A site that combines exposed strand backbone, a hydrophobic patch and a charged rim poses a threefold chemical problem: a binder must satisfy hydrogen bonds, bury nonpolar surface and accommodate charges, all in one pose. Here the site belongs to a MobA/MobL domain-containing protein, and the binder is a 63-residue miniprotein with a short strand and two helices.

Target sequence: MAIFHLSVKPISRSAGRSSTAAAAYRAGCEITDERTGEVHDYTRKGGIASTDLVLPDGAPEWATDRSALWNAAEVAERRKDACVAREFEVALPDELSPDERRRLAMDFAKEMANAEGCAVDVSIHAPGKEGDSRNHHAHILRTTRKVGVDGLTDKLDTEKAGRNRAADLNAATGKRHRSPSGSPQLEGSRH

Starting binder: MINLEIKNIEEGLEPVKIFIKVMKKIIEEIIDNGVDKDKEEKLEKILKQLDEMEEEVEELEKQ

A model of the two together, with the target as the first chain:
Amino acid sequence: MAIFHLSVKPISRSAGRSSTAAAAYRAGCEITDERTGEVHDYTRKGGIASTDLVLPDGAPEWATDRSALWNAAEVAERRKDACVAREFEVALPDELSPDERRRLAMDFAKEMANAEGCAVDVSIHAPGKEGDSRNHHAHILRTTRKVGVDGLTDKLDTEKAGRNRAADLNAATGKRHRSPSGSPQLEGSRH
Amino acid sequence: MINLEIKNIEEGLEPVKIFIKVMKKIIEEIIDNGVDKDKEEKLEKILKQLDEMEEEVEELEKQ
Repeated sequence: MAIFHLSVKPISRSAGRSSTAAAAYRAGCEITDERTGEVHDYTRKGGIASTDLVLPDGAPEWATDRSALWNAAEVAERRKDACVAREFEVALPDELSPDERRRLAMDFAKEMANAEGCAVDVSIHAPGKEGDSRNHHAHILRTTRKVGVDGLTDKLDTEKAGRNRAADLNAATGKRHRSPSGSPQLEGSRH
Repeated sequence: MINLEIKNIEEGLEPVKIFIKVMKKIIEEIIDNGVDKDKEEKLEKILKQLDEMEEEVEELEKQ
């Protein structure tokens, strides 16, 4: 039985990561990071079923280029510890067909793009290459800033929230931890 | 053994609300277009879990 879940992780400079490297790896493409001069070449990476860049309605043409988009994400952030992107990893049940899983990932990305004004980069990876081989995964990389006519602009409203609600939500859905007090548990490890 | 789980939310609940909305819409359409009985039963269980999660998200936002 496949596990169905949504996992949300930052792509942060404090962890030694960049949006250009993250996007190139997940999409299996080459992106030169214009800020650092590094070339992120993952064109030989296998196991990528599809990649698509999803933009809000009316988005400017500059944002349709994956390299331009993710370089804009790097340029928009001045801090050494900046969150330059956020990843939504979706594991979908086997009960869905490949087309149904793709539609879910693409519709989720589009709804988020329109709701937030952000750009979303969707990469669907083939199952069976990693340890949990029965899980079908979509890697959905979202900008943390809104798409403007000449680049990325304001931080998304949702990027300003500070509370970790994962423990609260898991408890509410009937998956209870053994804590009698109902206190949220500290989140330990992430995928 | 279908397990619905949301992990590692470090921002507001808006992305979770969007995820639930989209998932429910697509699953409902799949069922409405017709599927075998075993697949329909599994999808209905997922829909029930999504409904429960949607209610809890709404309750959490009132706090």

Every structure and outcome here is a computed prediction of the interface, not a laboratory measurement. Each round changes the current lead, initially the starting binder.

Round 1 makes Asn3His/Glu11Tyr. Binder Asn3 pairs its backbone with target Phe4, while Glu11 forms salt bridges with target Arg86 and Arg142. Predicted binding is essentially unaffected, and the lead stays. The pose shifts, His3 finds no stable partner, and Tyr11 lies against target Arg86, Gly162 and Arg163. New packing may offset the lost polar contacts.

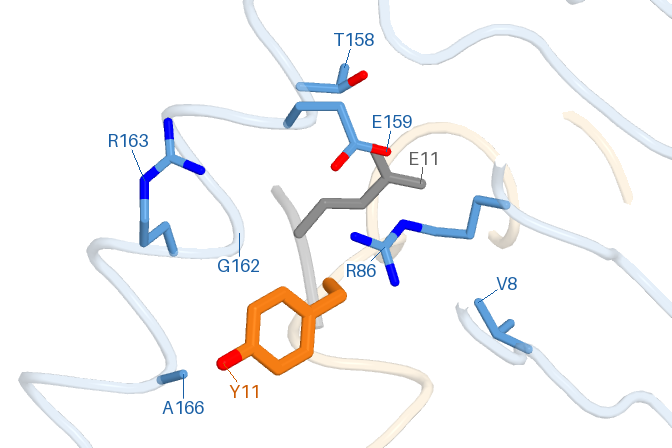
Glu11Tyr near target Arg86, Gly162 and Arg163, with the old side chain gray, the new one orange and target residues blue. These views use one predicted model apiece and draw its polar contacts as dashes; a bond that most other predictions lack is treated as absent in the text.

Round 2 makes Phe19Val/Ile30Arg in the first helix. Binder Phe19 rests on target Leu6, Val90 and Phe108, and Ile30 on target Glu100. With this pair we expect roughly steady binding, so neither is kept. Val19 reaches only Phe108, while Arg30 touches target Leu96 and forms a salt bridge with Glu100. A loss and a gain may cancel.

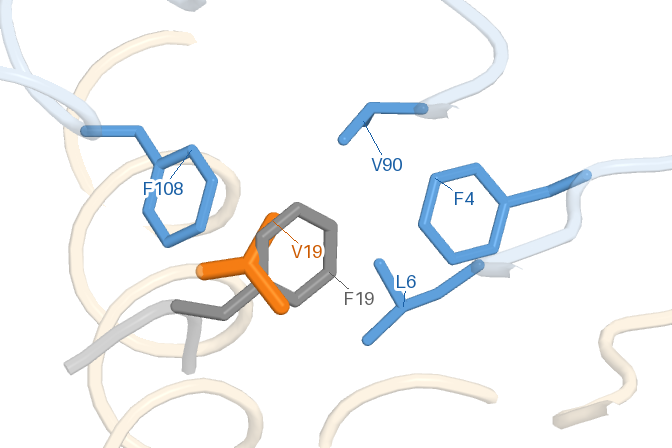
Phe19Val beside target Phe4, Leu6, Val90 and Phe108.

Round 3 makes Lys7Glu/Ile46Phe. Binder Lys7, in the loop after the strand, hydrogen-bonds through its backbone to target Leu6 and Val8; Ile46, in the second helix, grazes target Pro93. The prediction is that binding stays about the same, and the pair is dropped. Phe46 meets target Ala2 and Phe4, perhaps compensating for the backbone bonds lost at position 7.

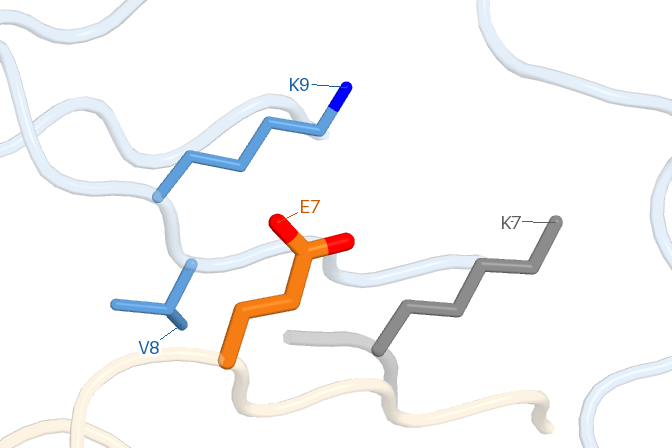
Lys7Glu near target Val8 and Lys9, with the old binder overlaid on the new pose.

Round 4 makes Lys7Glu/Phe19Tyr, replacing the same backbone-paired lysine and the ring on the hydrophobic patch. This binder is predicted to engage the target more tightly and becomes the current lead. Glu7 retains the backbone bonds and touches target Ser7. Tyr19 packs against target Phe4, Val90 and Phe108 and hydrogen-bonds to the backbone of target His5. Either change could be responsible.

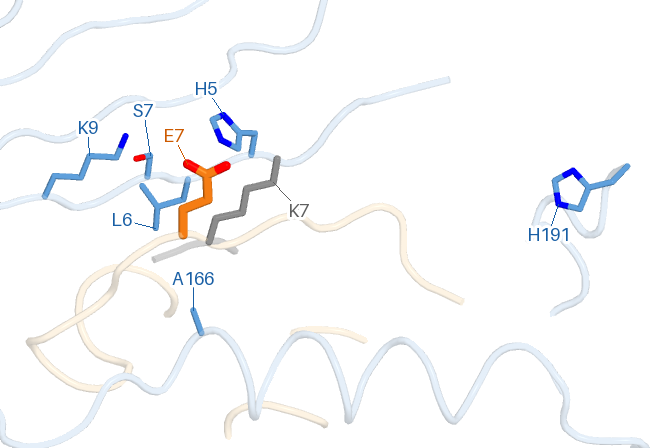
Lys7Glu among target Leu6, Ser7 and Lys9.

Round 5 makes Tyr19Phe/Ile26Asp, removing that hydrogen-bonding hydroxyl and an isoleucine lying on target Arg103, Leu104 and Asp107. Binding is plausibly better, according to the prediction, and both changes are carried forward. Phe19 contacts target Phe4, Leu6, Val90 and Phe108, a nonpolar setting that should suit it. Asp26 touches Leu104 but sits near the like charge of Asp107, so its contacts offer no clear explanation.

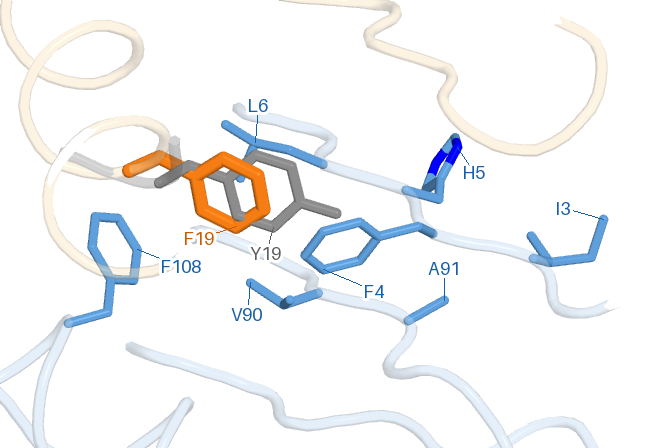
Tyr19Phe among target Phe4, His5, Leu6, Val90 and Phe108.

Round 6 makes Lys39Glu in the second helix, where the lysine forms a salt bridge with target Glu100. Carrying it, the binder is about unchanged in predicted binding, and Lys39 stays. Glu39 now faces a like charge, so the bridge apparently contributes little, perhaps because water screens it.

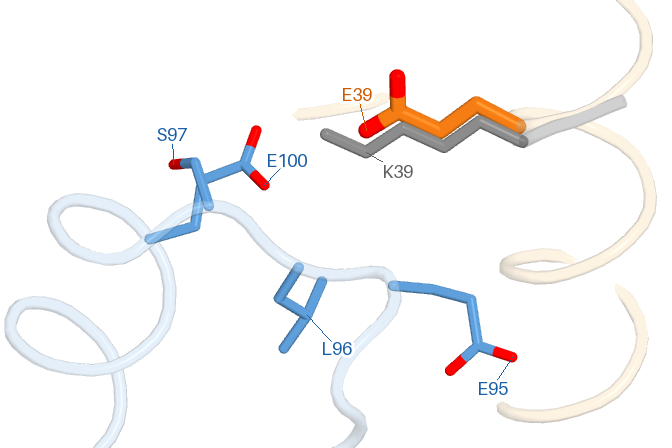
Lys39Glu near target Glu95 and Glu100.

Round 7 makes Ile18Thr in the first helix, where the isoleucine touches target Phe108, Glu111 and Met112. Modelled binding is little affected, and the lead is retained. The smaller, polar threonine loses only Met112, while the binder's strand gains backbone bonds that may compensate.

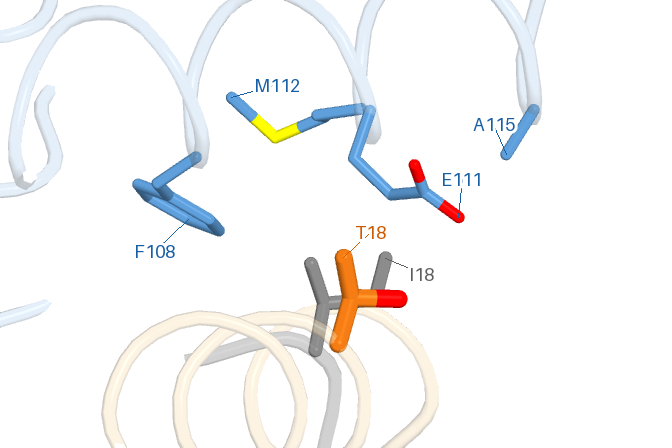
Ile18Thr beside target Phe108, Glu111 and Met112.

Round 8 makes Asn8Phe/Asp26Lys. Binder Asn8, in the loop, touches target Lys9, and Asp26 adjoins target Leu104 and Asp107. If we introduce these, we expect much looser binding, and they are discarded. Phe8 rests on target Pro10, and Lys26 forms a salt bridge with Asp107. These favorable-looking contacts do not explain the decline, and neither change can be blamed alone.

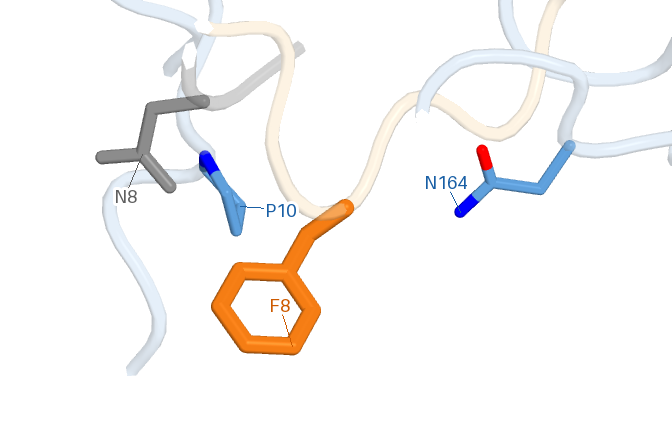
Asn8Phe near target Pro10 and Asn164, with the old binder overlaid on the new pose.

Round 9 makes Leu4Ile in the binder's strand, where the leucine rests on target Phe4. The prediction is that this strengthens binding, and it becomes the current lead. The pose shifts, and Ile4 packs against target Leu6. Backbone bonds now join binder Ile4 to target Leu169, binder Ile2 to target Ala171, and binder Asn3 to target Leu6. Isoleucine branches at its beta carbon and favors extended backbone, which may help the strand pair with target segments on both sides.

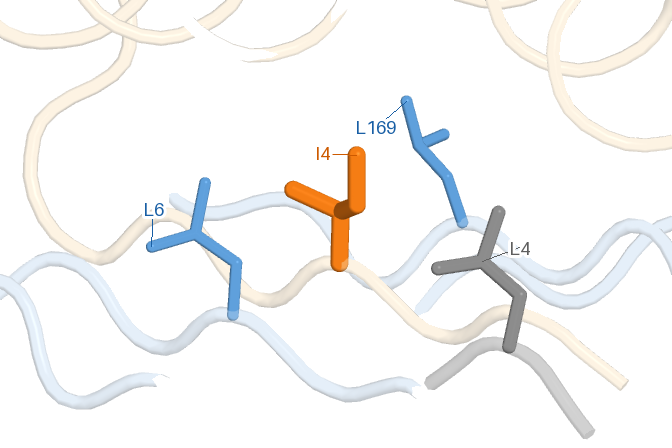
Leu4Ile beside target Leu6 and Leu169, with the old binder overlaid on the new pose.

Round 10 makes Lys39Gln/Leu60Arg, replacing the second helix's salt bridge to target Glu100 and its leucine against target Leu169. This binder is predicted to engage less tightly, so the lead stands. Gln39 hydrogen-bonds to the backbone of target Glu95, Arg60 makes only glancing contacts, and the shifted pose loses the strand's bonds to target Leu169 and Ala171. Since position 39 tolerated charge reversal earlier, Arg60 is the likelier cause, though it is not tested alone.

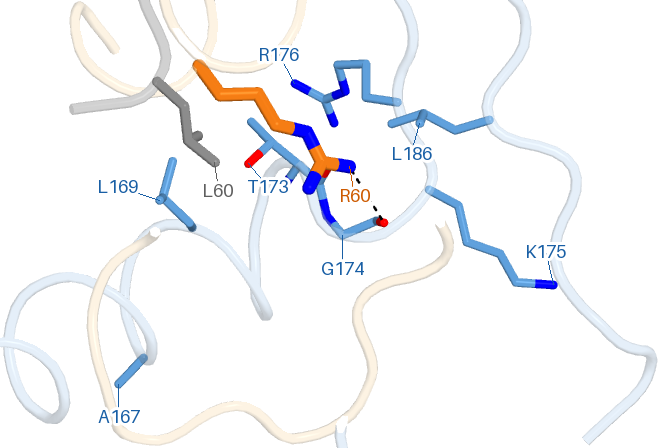
Leu60Arg near target Leu169, Thr173 and Lys175.

Round 11 makes Ile30Arg by itself, again replacing the isoleucine against target Glu100. Predicted binding is far worse, and Ile30 stays. Arginine forms its salt bridge with Glu100, but the pose shifts, parting binder Asp26 from target Arg103 and binder Leu50 from target Phe4. Arg30 was tolerated alongside Val19 in round 2, so its cost probably depends on the surrounding sequence and pose.

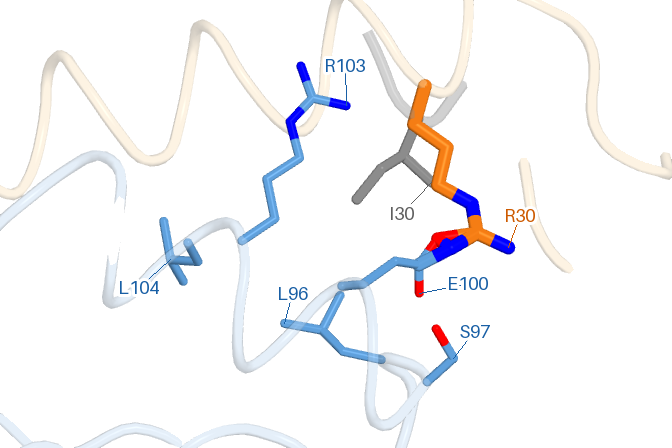
Ile30Arg near target Glu100, Arg103 and Leu104.

Round 12 makes Leu50Ile in the second helix, where the leucine packs against target Phe4. Carrying it, the binder is impaired in predicted binding, and the change is dropped. Ile50 still touches Phe4, but the strand loses its bonds to target Leu169 and Ala171. Beta branching suits helices less well than strands and may disturb the packing here.

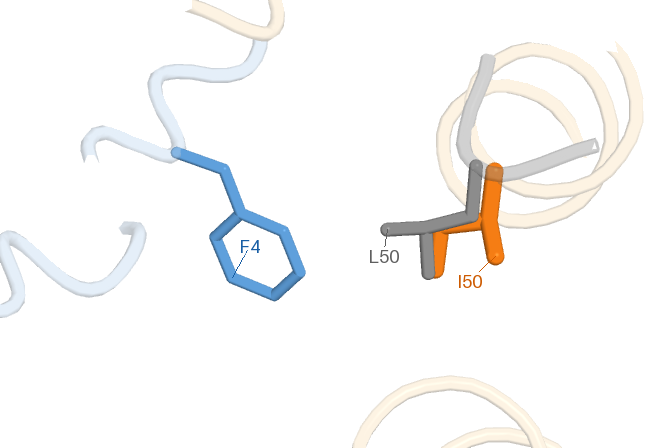
Leu50Ile against target Phe4.

Round 13 makes Phe19Tyr alone, altering the ring that touches target Phe4, Leu6, Val90 and Phe108. Predicted binding suffers, and the lead is kept. Tyr19 retains those partners and hydrogen-bonds to the backbone of target Ala91, but the pose shifts and the strand loses bonds to target Leu6 and Ala171. Accommodating the hydroxyl may displace this lead, although tyrosine accompanied a gain in round 4, before Ile4 was present.

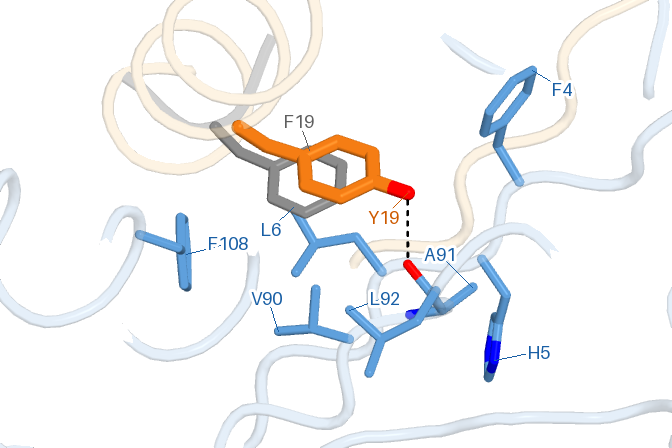
Phe19Tyr among target Phe4, Leu6, Val90, Ala91 and Phe108.

Round 14 makes Phe19Leu at the same hydrophobic patch. Here we expect looser binding, and Phe19 stays. Leucine reaches the same target residues, yet the pose moves and the same strand bonds disappear. This lead's pose seems to depend on the ring's shape, whereas the starting design tolerated valine together with Arg30.

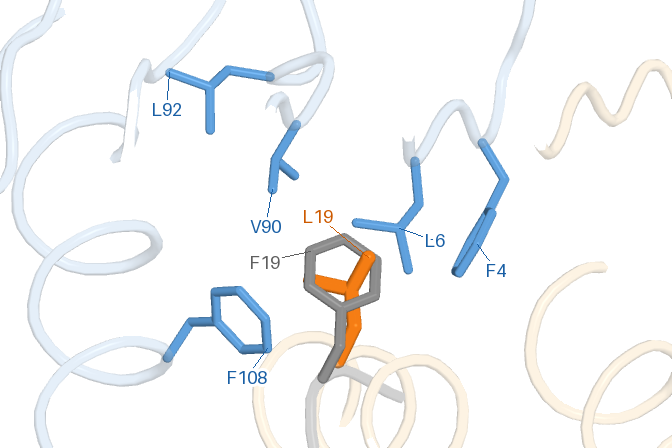
Phe19Leu among target Phe4, Leu6, Val90 and Phe108.

Round 15 makes Asn3Gly/Pro15Phe. Binder Asn3 pairs its backbone with target Phe4 and Leu6 and also hydrogen-bonds to target His5, Asp168 and the Leu169 backbone; Pro15, in the first helix, rests on target Phe88. The prediction is that binding weakens greatly, and the pair is rejected. In a shifted pose, Phe15 adds target Phe108 and Met112 as partners, but Gly3 hardly makes contact. Flexible glycine may unravel a network more extensive than the one histidine disrupted in round 1, though Phe15 could share responsibility.

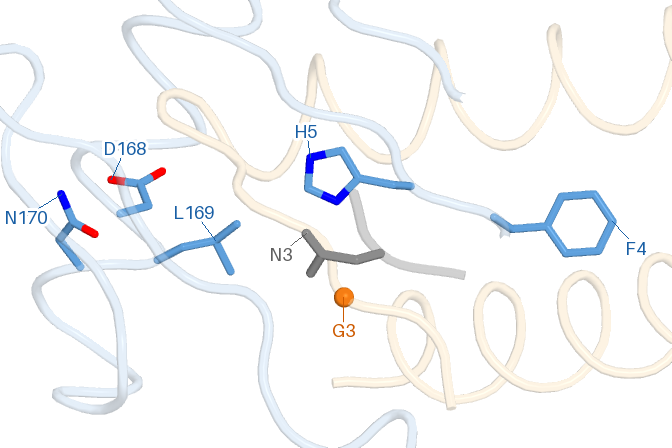
Asn3Gly near target Phe4, His5, Asp168 and Leu169.

The best design is therefore the lead from round 9, carrying Leu4Ile/Lys7Glu/Ile26Asp. Its interface is modelled with confidence, and its predicted binding is far better than the starting binder's.

Final binder: MINIEIENIEEGLEPVKIFIKVMKKDIEEIIDNGVDKDKEEKLEKILKQLDEMEEEVEELEKQ

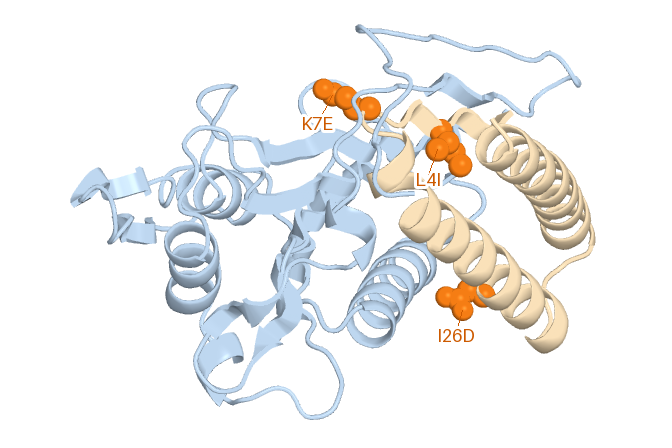
The final complex, with the target pale blue, the binder pale orange and side chains that differ from the start as orange spheres.

For this target, the predictions favor a binder strand paired on one side with target Phe4, Leu6 and Val8 and on the other with target Ala167, Leu169 and Ala171. Beta-branched Ile4 suits that strand, and Asn3 supplies polar links across it. On the binder's helices, they favor phenylalanine at 19 over the hydrophobic patch, leucine at 50 against target Phe4, isoleucine at 30 and probably leucine at 60 against target Leu169. Glu7 and Asp26 fit the final interface, where Asp26 forms a salt bridge with target Arg103, but neither is tested alone. Positions 18 and 39 appear more forgiving.

In this pose, the predictions argue against tyrosine or leucine at 19, isoleucine at 50 and arginine at 30, and against the pairs Asn8Phe/Asp26Lys, Lys39Gln/Leu60Arg and Asn3Gly/Pro15Phe. They favor preserving strand pairing and helix packing over adding an isolated salt bridge or hydrogen bond.